User: The target is TorD, a bacterial molecular chaperone, and the site is a surface of helices and neighbouring loops that mixes hydrophobic and charged side chains. The binder is a nanobody.

Target sequence: MSAVRPDEFEALADAYAFLGNSLLRPMSQTASVGLDAGFWAAFPDFGSEAVAAAVRELALWAEAGSSAAEADRVRDVSVEYTQLFVGPPKPAAPPWETMNRAEGVTVGFGEPTFQMRQLLGAVGLELSNENRQYEDHMGIELLYLSELCRRAGARKGEAASSTASEPVNDAEAAETAGETAPEPTDFITKHPLAWIDFFSARVREAAPDGYFVRLLALTKALLQQQVACG

Starting nanobody: EVQLLESGGGEVQPGGSLRLSCAASGFMAGLADMSWYRQAPGKQREWVSHIDVRGKIFYAESVKGRFTISRDNAKNTLYLQMSSLRAEDTAVYYCARIQDTELWKSTVWGQGTLVTVKP

Modelled complex:
Amino acid sequence: MSAVRPDEFEALADAYAFLGNSLLRPMSQTASVGLDAGFWAAFPDFGSEAVAAAVRELALWAEAGSSAAEADRVRDVSVEYTQLFVGPPKPAAPPWETMNRAEGVTVGFGEPTFQMRQLLGAVGLELSNENRQYEDHMGIELLYLSELCRRAGARKGEAASSTASEPVNDAEAAETAGETAPEPTDFITKHPLAWIDFFSARVREAAPDGYFVRLLALTKALLQQQVACG
Amino acid sequence: EVQLLESGGGEVQPGGSLRLSCAASGFMAGLADMSWYRQAPGKQREWVSHIDVRGKIFYAESVKGRFTISRDNAKNTLYLQMSSLRAEDTAVYYCARIQDTELWKSTVWGQGTLVTVKP
């Protein structure tokens, strides 16, 4: 029944950007608010019991570690990140759609990579050369989704409020091309939600008690809630 | 919509102190770099202080030792504690949220709060 409201689109955009950044860089190089149980206590549930449950698990995880020094906790999560998504010798849970659509795929460049490259290009976005990730990385898909949500909120909400955006790769110059972007729910169904279960299973197997298995549970809950609202 | 609302400005005597607040609406506490800028009448907006997503703090030389930036994630609020204020600190003070991702860079500005240090 409930469509996503314009103010909820902005909150979703922030949430997806946070989740995307968390998957693209170790905690030593991005936000560490996930260590703070108070941050999770304030995290919106978007009317979803599944989101609320995932947020509660993250809050409990954050509180359970709260007696340790923050620098040590950041290091531990960054070690988990590296083991899961980087290696050596290879990531325990490769974070690219191409490698998570079927068992046995060991090459990281495929049709989902080209699909994402095309979707990004249609809205004037492209990966920064600095990081050299493939476009079908879960983090990139979530950052793209964040941008889709921001655009959807602007179309449906208050027109007078403006947010200045400067693209890493000319996103502002492409603002007039936004009419070619898919609806967020269509993108979710075709891309991140289509492979997050397989990806999450690999993360759970490699680090069942860690941060990222919980973070992906939240990610899935948000994706499912947005599709259900529709 | 993301909004930043500054408060705490006012008139103060030289050598006095003020604490500015920047209340952020929406889900943004700790997710972005945050900065303070100021703009004196007839001058260009200049950077004052910055706190990044990891909590690392930077100051402009003109305010170092006198101003302290801080952030309260639970209250979604950025602060600037100003002390030993001088006439040249008179300006409209703005907070800014800066997101820098693999795909875009976004800056959101507040509307500003006036600080007047009486000569």

How should I read the comparisons?

Advisor: Every structure and binding outcome here is computed, not measured. Each candidate is compared with the template, meaning the best design so far. Mutations are always in the nanobody, whose binding loops are CDR1, CDR2 and CDR3, and numbering is sequential along each chain.

User: Does V53F with W104I raise, lower or preserve binding?

Advisor: It lowers predicted binding sharply. In the template, V53 in CDR2 rests against target T30 and A31, and W104 in CDR3 against target L143 and S146. The candidate has no reliable placement. Phenylalanine may crowd the first spot, or isoleucine may underfill the second.

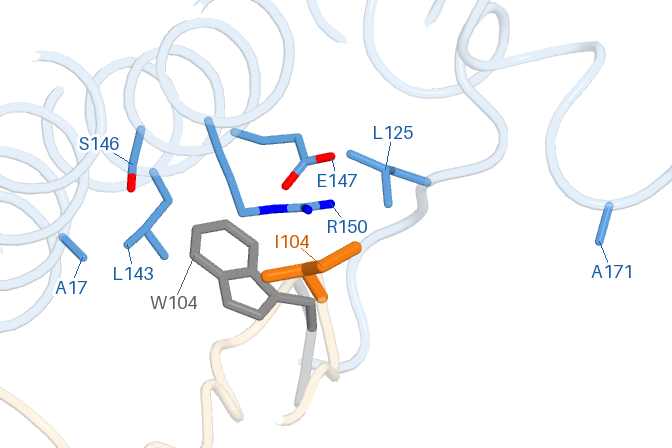
W104I near target L143, S146 and E147, with the old side chain gray, the new one orange and target residues blue. Each close-up shows one of several predicted models, with close polar atoms joined by dashes; the text follows the consensus of the predictions, so the two can differ.

User: Should L31G with R54K go into affinity maturation?

Advisor: No; the pair is predicted to undermine binding. L31 in CDR1 lies against target F18 and F39, and R54 in CDR2 against target Q29 and T30. The new pose is uncertain. Lysine keeps the charge while glycine removes a hydrophobic side chain, so L31G is the likelier cause, though neither is tested alone.

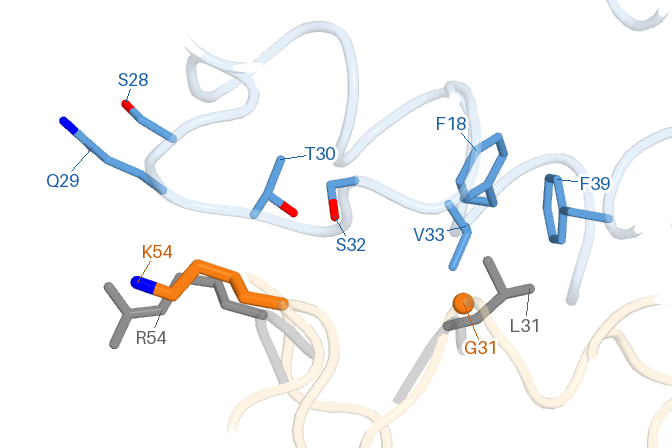
L31G and R54K with target F18, Q29, T30 and F39.

User: Is T101Y with K105R a gain, a loss or neutral?

Advisor: A large predicted loss. In CDR3, T101 touches target L143, while K105 has no lasting partner. The candidate cannot be placed with confidence. A tyrosine ring may be too bulky for the space threonine occupies.

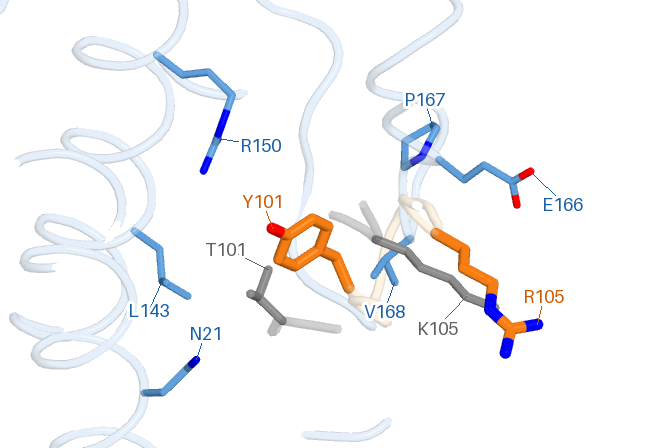
T101Y and K105R laid onto the template's pose, near target N21, L143 and E166.

User: True or false: F27R with L31P changes binding very little.

Advisor: False; modelled binding deteriorates greatly. F27 in CDR1 contacts target D14, A15, F39, F43 and P44, and L31 shares this aromatic patch. No dependable pose emerges. Arginine plausibly suits those rings poorly, and proline may distort the loop.

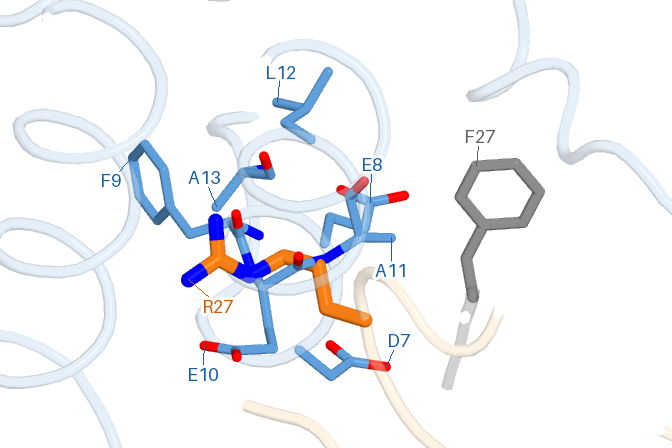
F27R laid onto the template's pose, near target D7, E10 and A11.

User: True or false: T101S with L103Y makes a weaker binder.

Advisor: True, it is predicted to be much weaker. L103 in CDR3 nestles among target L120, L125, L127 and L143, the last also touched by T101. The new contacts are unresolved, but tyrosine may be too large and polar for that leucine cluster, and serine gives up a methyl group.

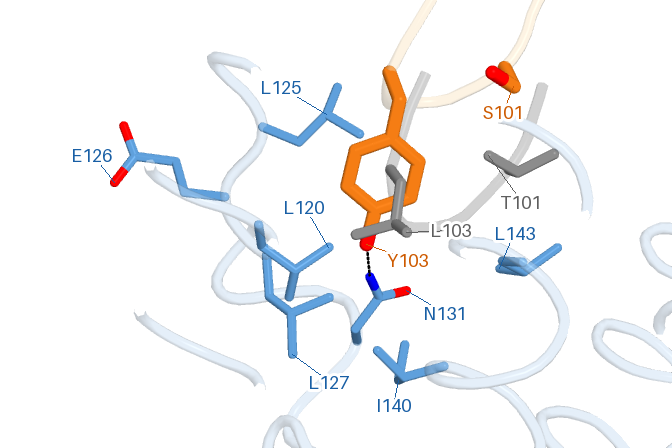
L103Y and T101S with target L120, L125, L127 and L143.

User: After L103V and V108T, how well does the nanobody bind?

Advisor: Much less well, by prediction, and without a trustworthy pose. V108 in CDR3 has no regular target contact, whereas L103 sits in the leucine cluster. Valine is also hydrophobic but may be too short, although an indirect effect of V108T remains possible.

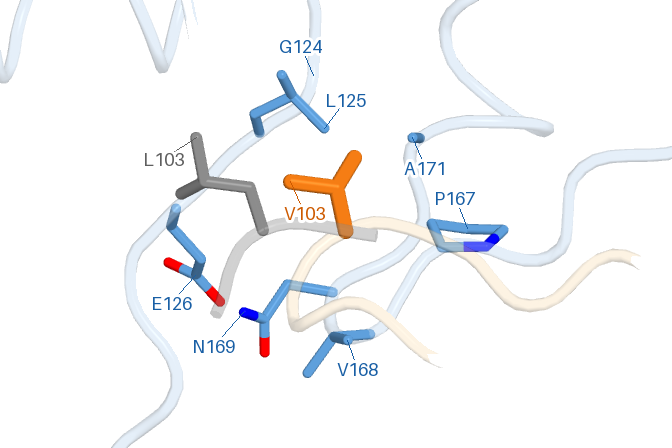
L103V laid onto the template's pose, near target L125, E126 and V168.

User: Does G30E with W104L raise, lower or preserve binding?

Advisor: It lowers computed binding greatly. G30 in CDR1 only grazes target A31 and V33, and W104 lies on target L143 and S146. The candidate's position is unclear. Glutamate may not fit where glycine does, and leucine, like isoleucine earlier, may be a poor substitute for a broad ring.

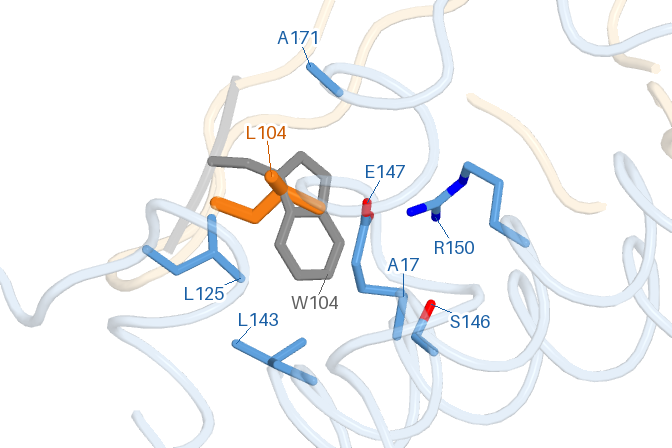
W104L beside target L143, S146 and E147.

User: Should L31I with A32Y go into affinity maturation?

Advisor: Yes; the pair is predicted to boost binding greatly, and it becomes the template. I31 keeps target F18 and F39 and adds target D14. A32 has no stable contact, but Y32 leans on D14 and hydrogen-bonds to it, as suits a hydroxyl beside a carboxylate.

CDR1 also shifts: binder M28 gains a backbone hydrogen bond to target D14 and contact with target F43, while binder F27 leaves target D14, A15 and F43. Better engagement of D14 may explain the gain, but neither mutation can take sole credit.

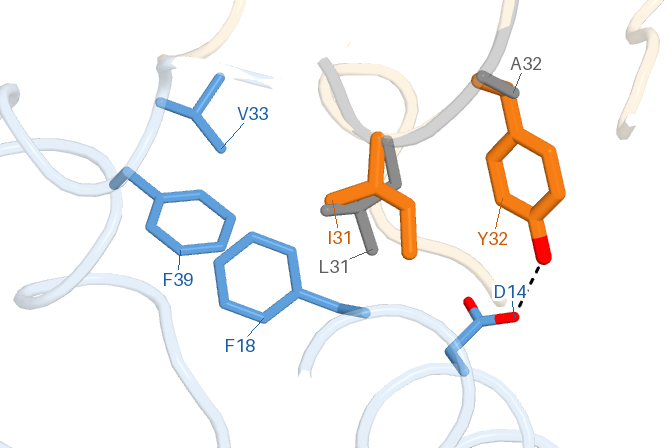
L31I and A32Y with target D14, F18 and F39.

User: Is G26K with E102V a gain, a loss or neutral?

Advisor: A predicted gain, and both enter the template. G26 in CDR1 has no steady partner, while K26 brushes target D7, E10, A11 and D14, an acidic stretch that may welcome its charge. In CDR3, V102 trades glutamate's salt bridge with target R25 and contact with target L24 for packing against target L127, keeping the backbone hydrogen bonding to target S128.

Elsewhere, binder M28 reaches target A15, and binder V53 and N73 hydrogen-bond to target S32 and D36, respectively. Either mutation could drive the improvement.

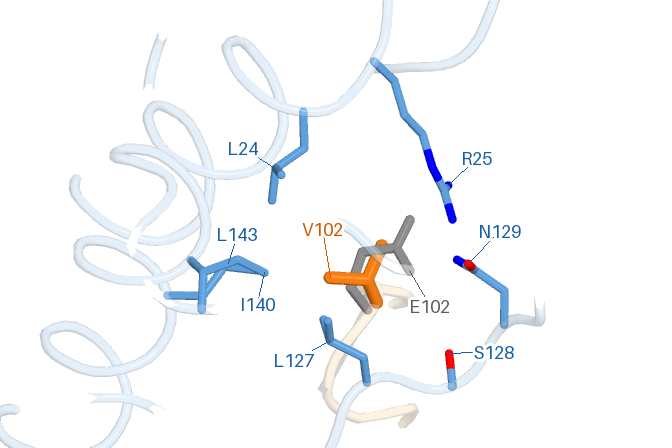
E102V among target L24, R25, L127 and S128.

User: True or false: R54Q with L103V changes binding very little.

Advisor: False; predicted binding falls steeply. R54 only skims the target here, while Q54 hydrogen-bonds to the backbone of target S28 and T30. V103 loses leucine's contacts with target L120, L127 and L143, instead meeting target L125 and the backbone of V168. The new bonds apparently cannot make up for the lost packing.

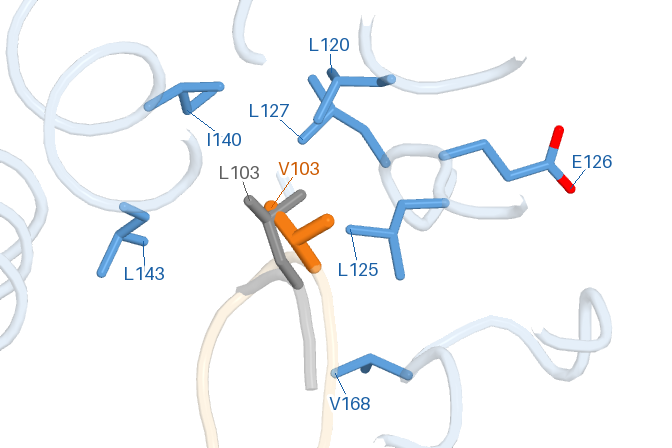
L103V with target L120, L125, L127, L143 and V168.

User: True or false: K26G with V102P makes a weaker binder.

Advisor: True, it is expected to be weaker. G26 retains only a faint touch on target D14. P102 keeps a backbone bond to target S128 but exchanges target L127 for L24, N131 and I140. The hydrogen bonds to target S32 and D36 also disappear. Losing the charge or constraining CDR3 could be responsible.

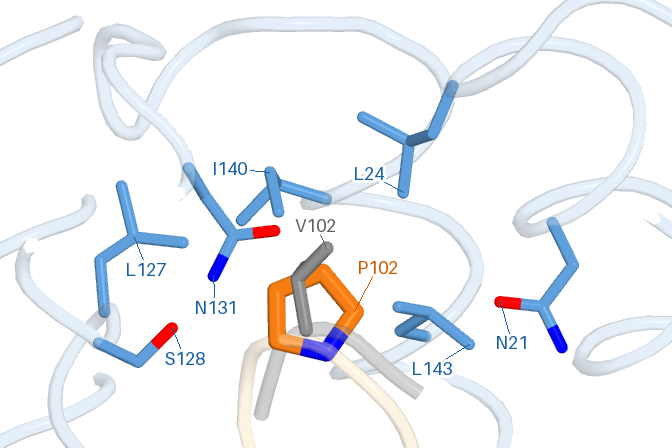
V102P near target L24, L127, S128, N131 and I140.

User: After Y32E and R54L, how well does the nanobody bind?

Advisor: Far less well, according to the prediction. L54 settles against target Q29 and T30, which arginine only skims. E32, however, replaces the hydrogen bond to target D14 with a nearby negative charge, so repulsion is a likely contributor. Binder F27 also takes over from binder M28 on target F39 and F43.

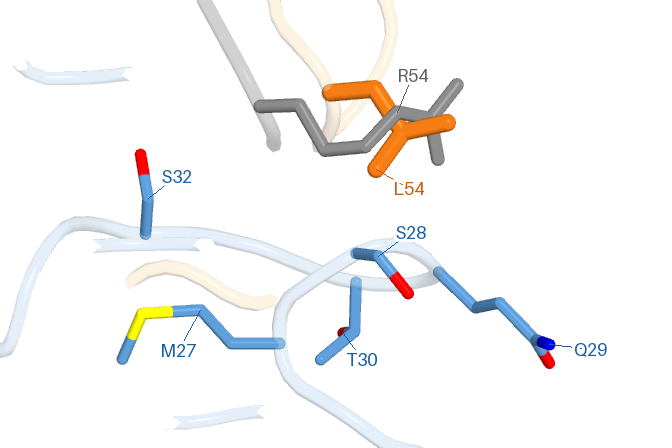
R54L beside target S28, Q29 and T30.

User: Does I31P with T101R raise, lower or preserve binding?

Advisor: It lowers predicted binding severely, leaving no credible pose. The template's I31 contacts target D14, F18 and F39, and its T101 contacts target L143. Proline may bend CDR1 away from the aromatic patch, and a long, charged arginine may sit badly against leucine.

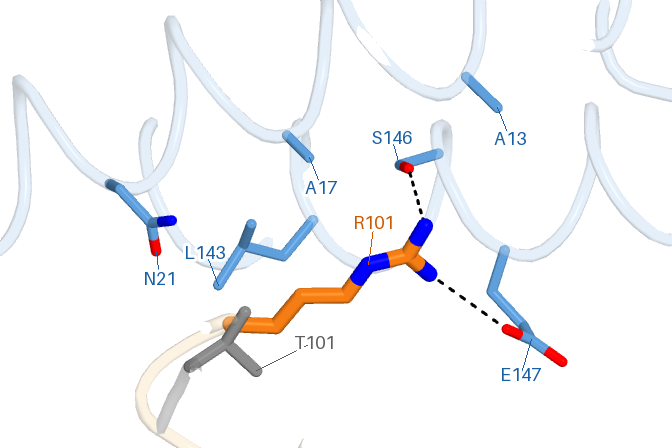
T101R near target A17, N21 and L143.

User: Should A29F go into affinity maturation?

Advisor: Yes; it is predicted to boost binding and joins the template. Neither alanine nor phenylalanine at this CDR1 position touches the target consistently. Binder M28 even loses target A15, and binder V53 loses target T30 and its bond to target S32. The contacts do not explain this gain.

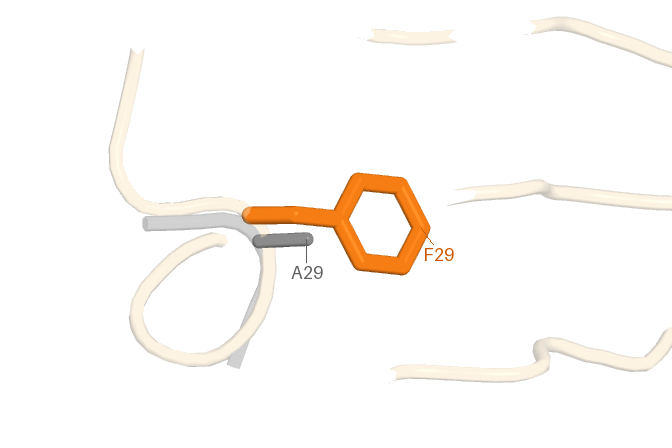
A29F, with no target residue close enough to be drawn.

User: Is I31L with L103V a gain, a loss or neutral?

Advisor: A large computed loss. L31 keeps isoleucine's partners, target D14, F18 and F39. V103 holds target L127 and L143 but no longer reaches target L120. Every candidate carrying L103V fares much worse, which suggests that leucine's length matters, although the mutation never appears alone.

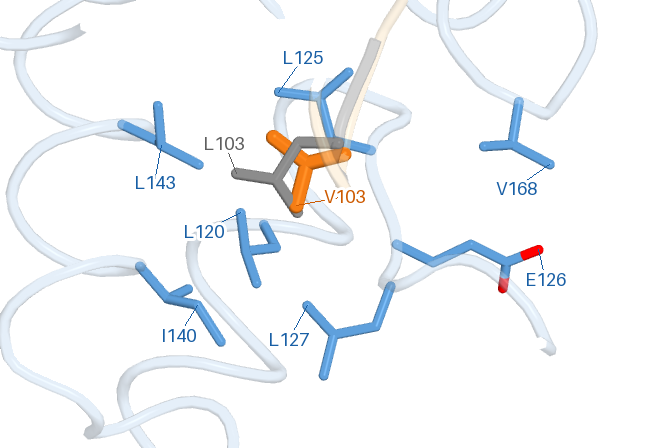
L103V among target L120, L127 and L143.

User: True or false: R54E changes binding very little.

Advisor: False; predicted binding deteriorates. In this template R54 lies along target Q29 and T30, while E54 keeps only T30. This single mutation accounts for the loss, though the cause could be shorter reach, reversed charge or both.

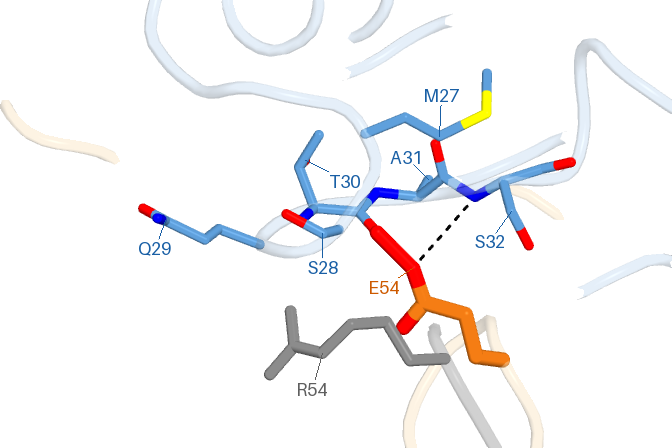
R54E beside target Q29, T30 and A31.

User: True or false: I31L with R97S makes a weaker binder.

Advisor: True, it is modelled as much weaker. L31 keeps target F18 but loses target D14 and F39, and binder M28 loses its backbone bond to D14. Neither R97 nor S97, at the base of CDR3, has a persistent target contact here. Since L31 keeps those partners when paired with L103V, R97 may help support the loops.

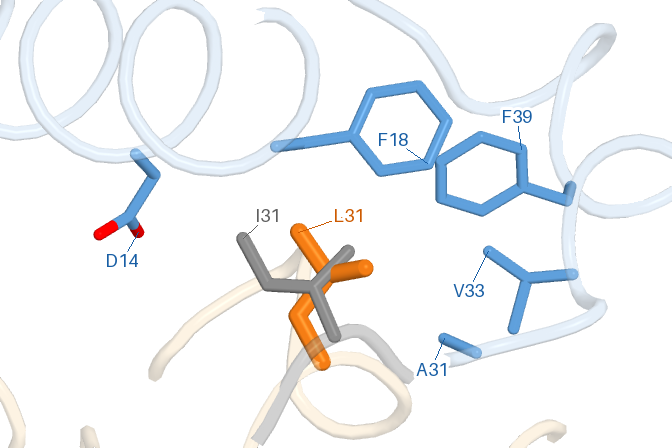
I31L with target D14, F18 and F39.

User: Which design ranks best overall?

Advisor: The candidate carrying G26K, A29F, L31I, A32Y and E102V. It is predicted to bind far better than the starting nanobody, and its interface is modelled with confidence.

Its sequence: EVQLLESGGGEVQPGGSLRLSCAASKFMFGIYDMSWYRQAPGKQREWVSHIDVRGKIFYAESVKGRFTISRDNAKNTLYLQMSSLRAEDTAVYYCARIQDTVLWKSTVWGQGTLVTVKP

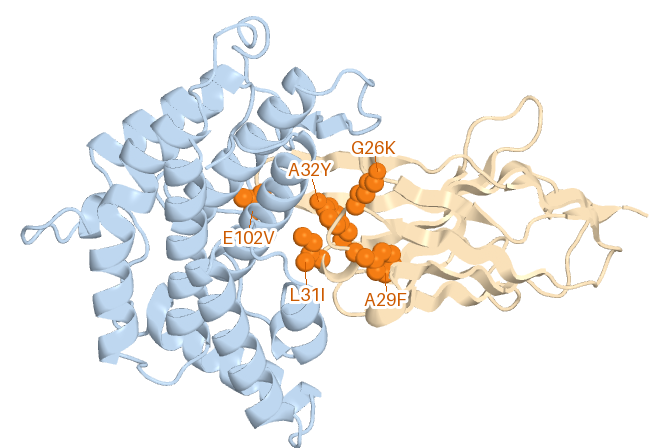
The whole final complex, with the target pale blue, the binder pale orange and the side chains that differ from the start as orange spheres.

User: What does this target want from a binder?

Advisor: The predictions favor covering two hydrophobic patches, with hydrogen bonds at their edges. In CDR1, binder M28 and I31 supply nonpolar side chains for target F18, F39 and F43, while binder Y32 and the M28 backbone bond to target D14. In CDR3, binder L103 reaches target L120, L127 and L143, flanked by a compact T101 and the broad ring of W104. Binder V102 adds packing on target L127 and a backbone bond to target S128.

In CDR2, they favor a small V53 and a long R54 along the target loop from Q29 to A31. They also favor binder F29, for unclear reasons, and possibly binder K26 and R97.

They disfavor glutamate at binder position 54. With less certainty, because these mutations come in pairs, they also disfavor a negative charge at 32, glycine or proline at 31, bulky residues at 101, valine or tyrosine at 103, and aliphatic replacements for the tryptophan at 104.